Biochemist: This site on an SRPBCC family protein mixes methionines and aromatic rings with acidic side chains. How does a binder cover the greasy parts while accommodating the charges?

The target is MNKTTFTEDLENNRLIAVRTFDVAVEKVWKAWSDPAILCQWWAPQPYTCQIDEMDFKEGGYWIYNMVGPEGDVHRGRMDYLKIEPHERLEAEDYFVDEDGNASTGIPPMQMSVKFDSNGSSTTVTSITTFASAEAFKQMAEMGMAEGWELACNQLEALLV

The starting design, a 64-residue minibinder, is SLTREELLRIKKYLERFFARFKKFVERWKEQGKSEEEVKKLKAAQNWAMSRKIKLYVLVLEMLQ

Structural biologist: Its second helix does most of the covering, with the first alongside. Every structure and binding outcome here comes from computation, not experiment. Each trial mutates the best design so far and is compared with it.

Biochemist: For binding, is A48L with V57N an upgrade or a downgrade?

Structural biologist: A large predicted downgrade. Binder Leu48 meets the same target residues as alanine, Tyr47, Met66 and His74, and may crowd them. Binder Asn57 hydrogen-bonds to target Gln138 but gives up valine's contacts with Glu134 and Ala135. Either mutation could be responsible.

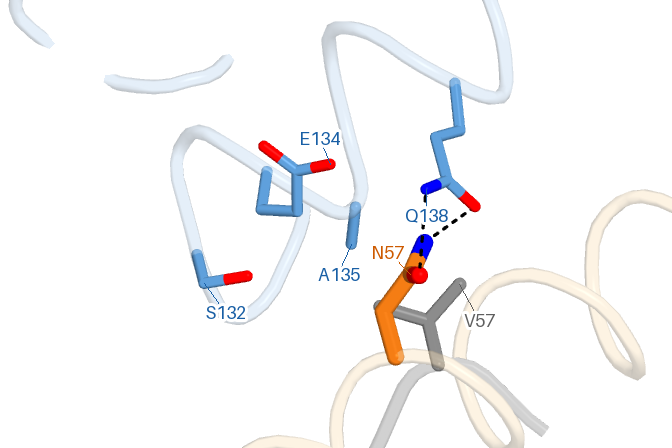
V57N near target Glu134, Ala135 and Gln138, with the old side chain gray, the new one orange and target residues blue. Throughout, dashed lines are the polar contacts of just the one model drawn; a bond that most other predictions lack is treated as absent in the text.

Biochemist: Does R51F with E61R improve affinity?

Structural biologist: No, predicted affinity drops sharply. Binder Arg51 hydrogen-bonds to target Tyr64 and forms a salt bridge with Asp93; phenylalanine lies against Asp93, Tyr94 and Phe95 without balancing the charge. Binder position 61 trades a hydrogen bond to target Ser132 for a salt bridge with Glu134.

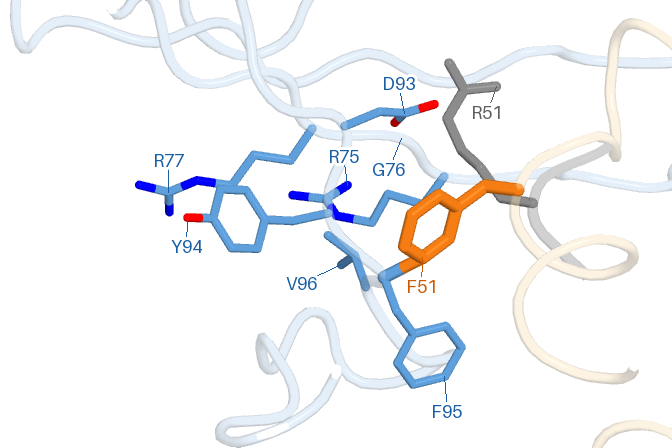
R51F beside target Asp93, Tyr94 and Phe95.

Biochemist: Describe the binding consequence of F21Q with A44W.

Structural biologist: Decline, predicted to be steep. Binder Phe21 originally touches target Asp72 and His74, and binder Ala44 sits against target Pro44 and Tyr47. The variant cannot be placed reliably, so crowding by tryptophan is only an inference.

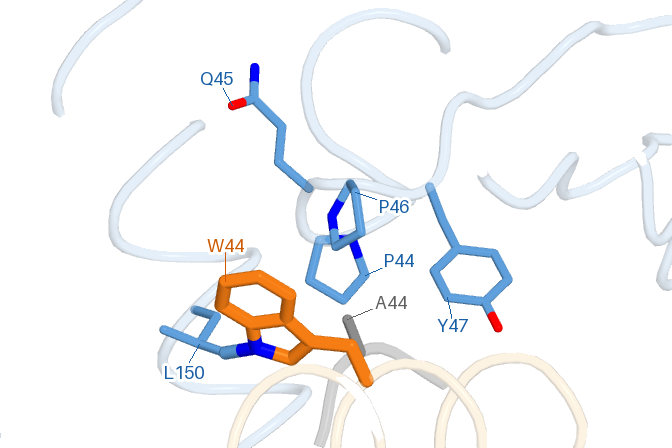
A44W beside target Pro44, Pro46 and Tyr47.

Biochemist: Judge A48L with R51L: does binding drop?

Structural biologist: Yes, predicted binding drops heavily, and no trustworthy arrangement emerges. Leucine cannot replace binder Arg51's polar bonds to target Tyr64 and Asp93, and it adds bulk at binder position 48. Their separate costs are unknown.

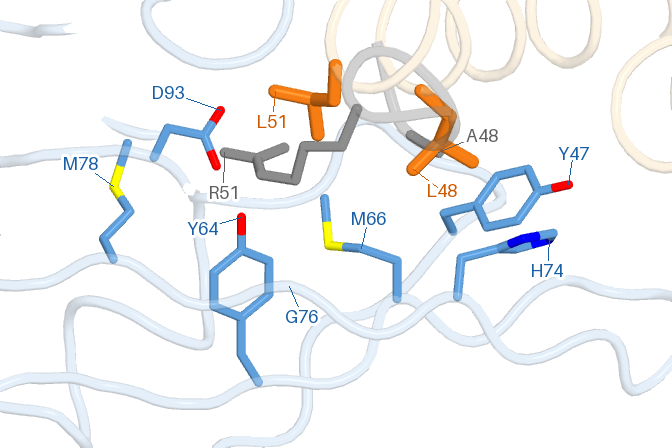
A48L and R51L among target Tyr47, Tyr64, Met66, His74 and Asp93.

Biochemist: K40L with A48F would impair recognition. True?

Structural biologist: True, severely, in the prediction. Binder Lys40 only grazes target Leu150, whereas binder Ala48 nestles against target Tyr47, Met66 and His74. A ring may not fit there, though the variant's placement is too uncertain to show it.

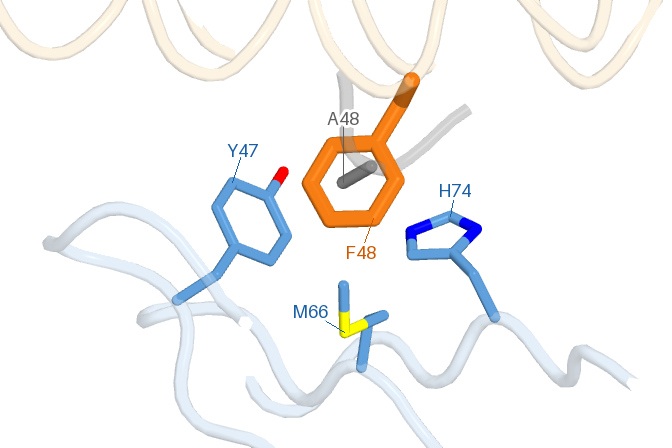
A48F beside target Tyr47, Met66 and His74.

Biochemist: Is R20Y with S50Q an upgrade or a downgrade?

Structural biologist: Neither; a predicted sideways move, so the starting design stays. Binder Arg20 just brushes target Asp72, and tyrosine finds no lasting partner. Binder Gln50 touches target Met139, as serine does.

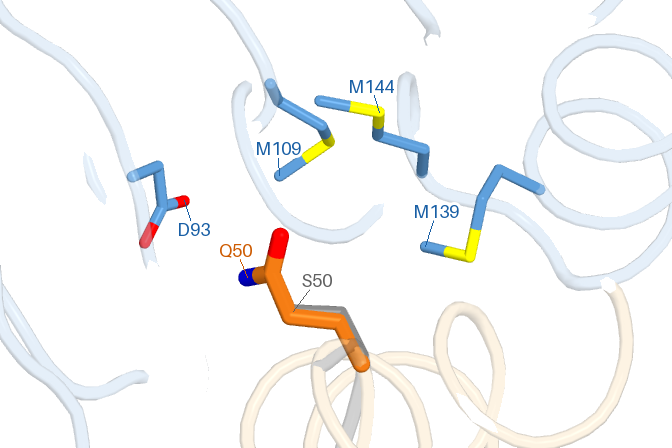
S50Q near target Met109, Met139 and Met144.

Biochemist: Does W47F with L55A improve affinity?

Structural biologist: Yes, predicted affinity improves greatly, and both mutations carry forward. On the binder's second helix, Phe47 keeps target Pro44, Met66, Gly147 and Trp148, while losing Met144 and tryptophan's hydrogen bond to the Trp42 backbone. Binder Ala55 still touches target Phe95 and Ile106, which binder Ile10 now reaches too. Smaller side chains may let the helices settle closer, but neither mutation can take sole credit.

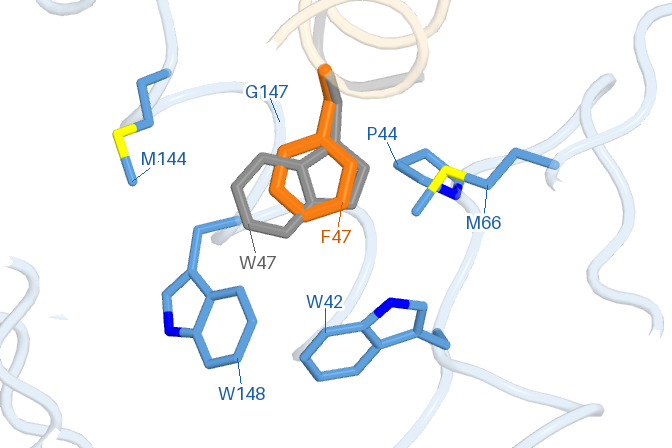
W47F among target Trp42, Pro44, Met66 and Trp148.

Biochemist: A verdict on the effect of L14F with F47D?

Structural biologist: Decline, a large one by computation, with no dependable bound structure. Binder Leu14 normally touches target Phe95. Aspartate at binder position 47 would put a charge into a hydrophobic pocket, a plausible penalty.

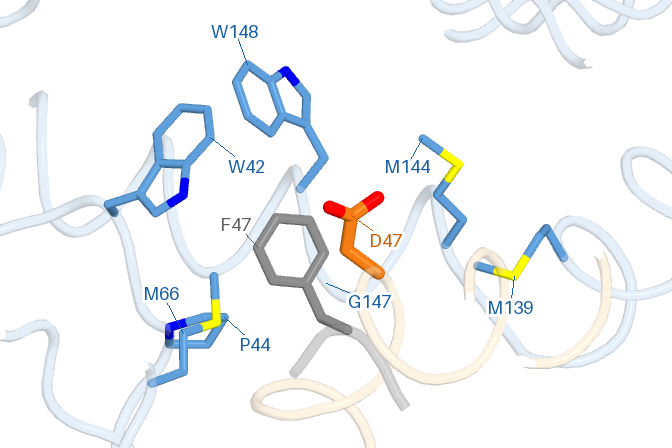
F47D, with the variant laid onto the earlier design's pose, near target Pro44, Met66 and Trp148.

Biochemist: Judge F47D with M49I: does binding drop?

Structural biologist: Yes, modelled binding plunges. Binder Asp47 keeps none of phenylalanine's pocket contacts, and binder Ile49 loses methionine's contact with target His74. The binder's Ala44 and Ala48 also lose contacts, suggesting this whole stretch comes unseated.

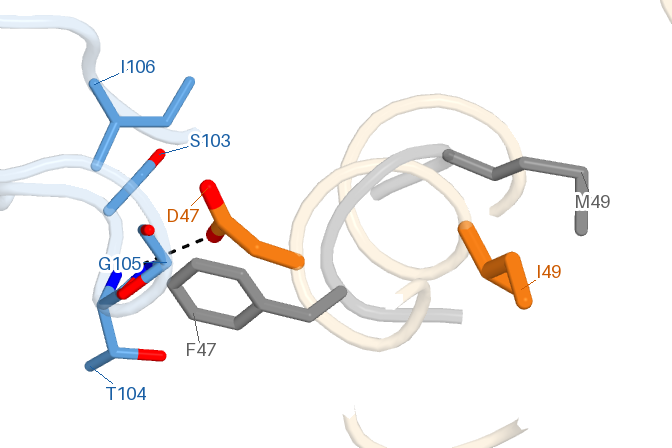
F47D and M49I, with the old binder laid onto the new pose, near target Ser103, Thr104, Gly105 and Ile106.

Biochemist: A48P with M49S would impair recognition. True?

Structural biologist: True, predicted recognition suffers badly, and the new contacts are uncertain. Both original residues touch target His74, binder Ala48 also through a backbone hydrogen bond. Proline lacks the amide hydrogen a helix uses, so it may distort this segment.

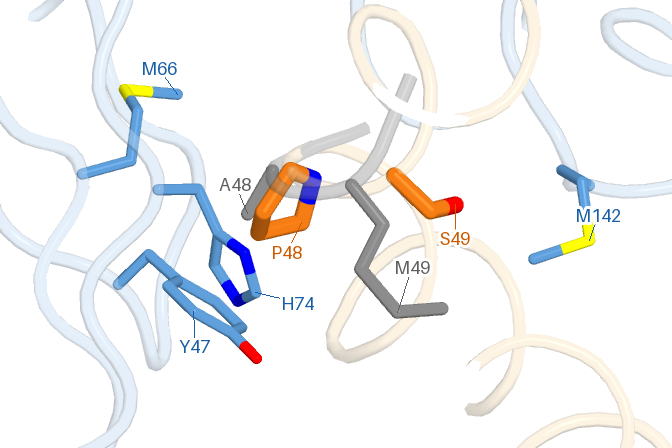
A48P and M49S near target Tyr47, Met66, His74 and Met142.

Biochemist: F24I with Q45M: upgrade or downgrade?

Structural biologist: Neither, as computed, and the pair is not kept. Binder position 24 still touches target Glu70, and position 45 still touches target Tyr47. Preserving those partners may explain the level result.

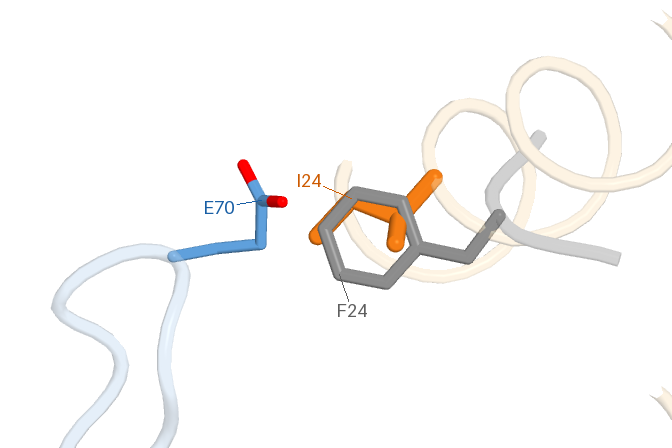
F24I beside target Glu70.

Biochemist: Tell me whether F17E with M49A improves affinity.

Structural biologist: Yes, predicted affinity improves, and both are kept. Binder Phe17 and Met49 both lean on target His74; Glu17 has no persistent contact, and Ala49 only skims that ring. Binder Phe21 now reaches it, so removing bulk may allow a better fit around the histidine.

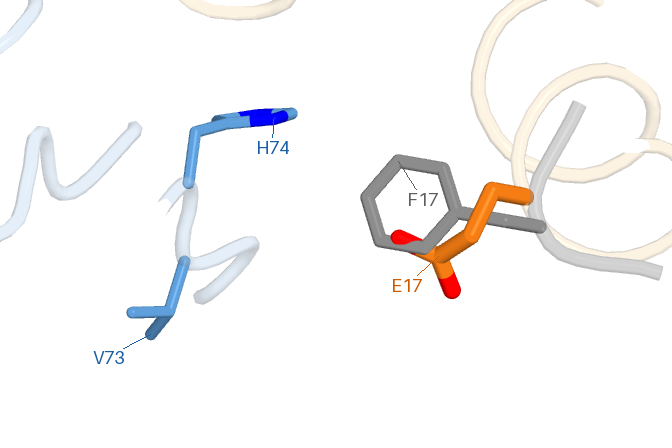
F17E near target Val73 and His74.

Biochemist: What is the consequence of F21Q with K39S?

Structural biologist: None is predicted, so neither is adopted. Binder Gln21 replaces packing against target His74 with a hydrogen bond, perhaps an even trade. Binder position 39 hardly reaches target Glu146 either way. This also suggests A44W was the main problem in its earlier pairing with F21Q, although the surrounding design differs.

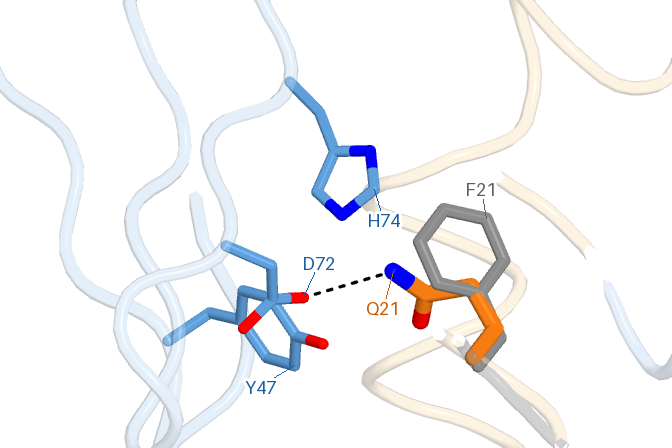
F21Q near target Tyr47, Asp72 and His74.

Biochemist: Judge A44F with A55F: does binding drop?

Structural biologist: Yes, it is predicted to fall steeply, leaving no credible placement. Binder Ala44 lies against target Pro44 and Tyr47, and binder Ala55 against target Phe95 and Ile106. Either ring could prop the helix away from those loops.

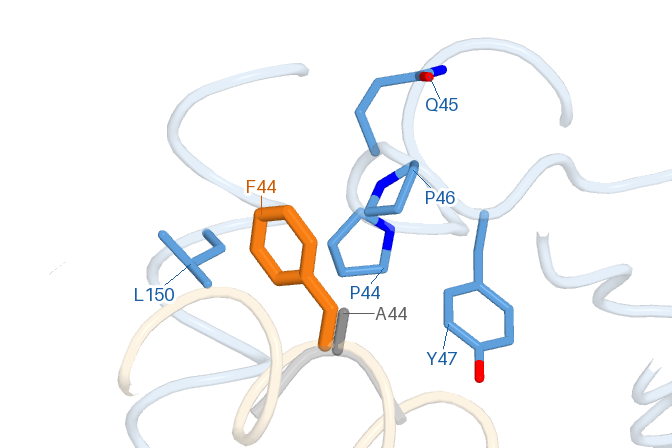
A44F beside target Pro44, Pro46 and Tyr47.

Biochemist: L41M with K54E would impair recognition. True?

Structural biologist: Not true; predicted recognition improves, and both join the best design so far. Binder Met41 keeps leucine's contact with target Pro46. Binder Lys54 hydrogen-bonds to the target's Pro107 backbone and touches Met109, Phe130 and Met139; glutamate instead bonds to the Ala131 backbone and touches Phe130 and Ala135. A carboxylate can accept a backbone amide's hydrogen bond, which may help, though the mutations are not separated. Meanwhile, binder Arg51 loses its bond to target Tyr64.

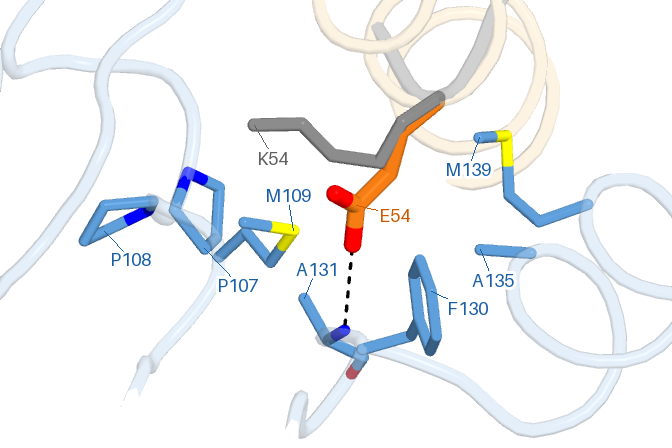
K54E among target Pro107, Phe130, Ala131 and Ala135.

Biochemist: Is W28R with K39H an upgrade or a downgrade?

Structural biologist: A predicted downgrade. On the binder's first helix, Trp28 hydrogen-bonds to target Glu70, while arginine finds no stable contact despite its complementary charge. Binder His39 gains a hydrogen bond to target Glu146, apparently too little compensation.

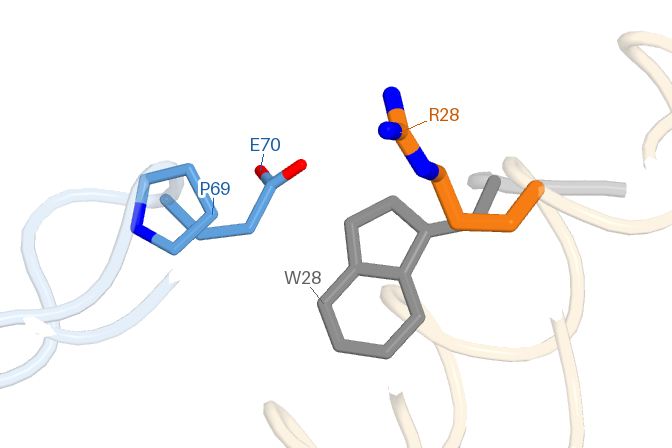
W28R near target Pro69 and Glu70.

Biochemist: Does F24I with E54Y improve affinity?

Structural biologist: No, predicted affinity is steady, so neither stays. Binder Ile24 retains target Glu70 and Asp72. Binder Tyr54 keeps glutamate's partners and adds target Pro108, Met109 and Met139, while binder Trp28 loses its hydrogen bond. The contacts alone do not explain the tie.

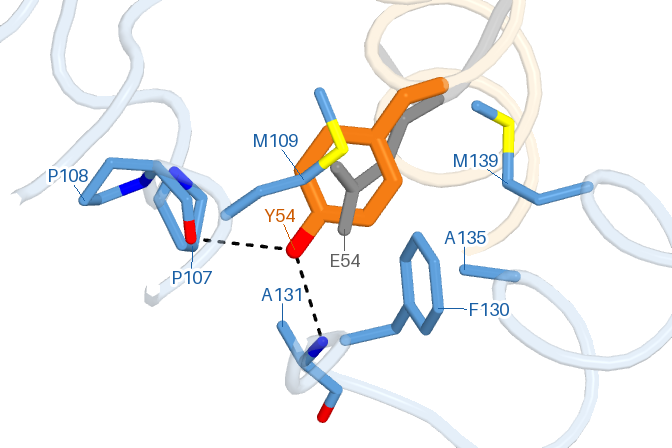
E54Y among target Pro108, Met109, Phe130, Ala131 and Met139.

Biochemist: Give me a verdict on the effect of I10L with F24Y.

Structural biologist: None, by prediction. Binder Leu10 touches target Phe95 and Ile106, and binder Tyr24 touches target Glu70 and Asp72, just as their predecessors do. These conservative mutations are not carried forward.

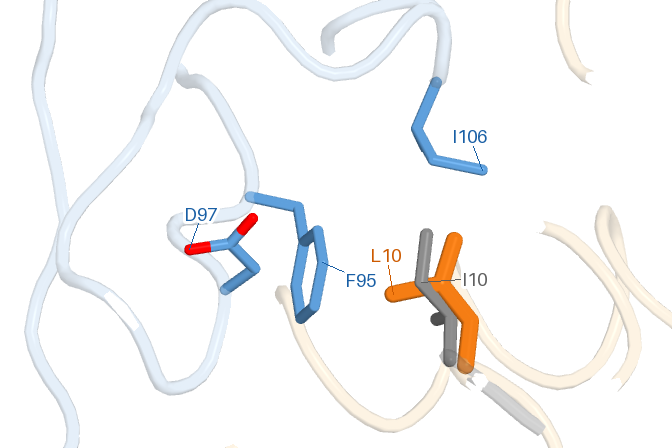
I10L near target Phe95, Asp97 and Ile106.

Biochemist: Which design is best overall?

Structural biologist: The one carrying F17E, L41M, W47F, M49A, K54E and L55A. Its interface is modelled with confidence, and it is predicted to bind far better than the start.

Its sequence is SLTREELLRIKKYLEREFARFKKFVERWKEQGKSEEEVKKMKAAQNFAASRKIEAYVLVLEMLQ

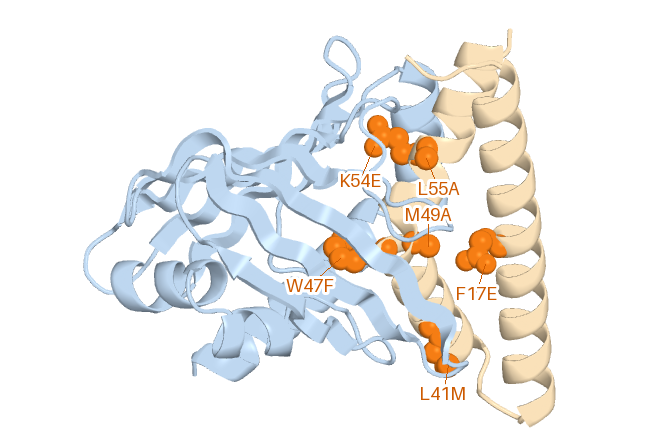
The whole final complex, with the target pale blue, the binder pale orange and side chains that differ from the start as orange spheres.

Biochemist: So what does this target want from a binder?

Structural biologist: The predictions favor a close-fitting second helix, although paired mutations make each preference an inference. Binder Phe47 fills the pocket around target Met66 and Trp148, with small alanines at binder positions 44, 48, 49 and 55. Binder Arg51 pairs with target Asp93, and binder Val57 rests against the target helix around Ala135. At binder position 54, glutamate or tyrosine can hydrogen-bond to the target's backbone.

On the binder's first helix, the predictions favor an aliphatic residue at 10 against target Phe95 and Ile106, and tryptophan at 28 to bond with target Glu70. Binder positions 21 and 24 are more forgiving. The changes to avoid in the binder are added bulk at 44 or 48, proline at 48, aspartate at 47 and a hydrophobic replacement for Arg51.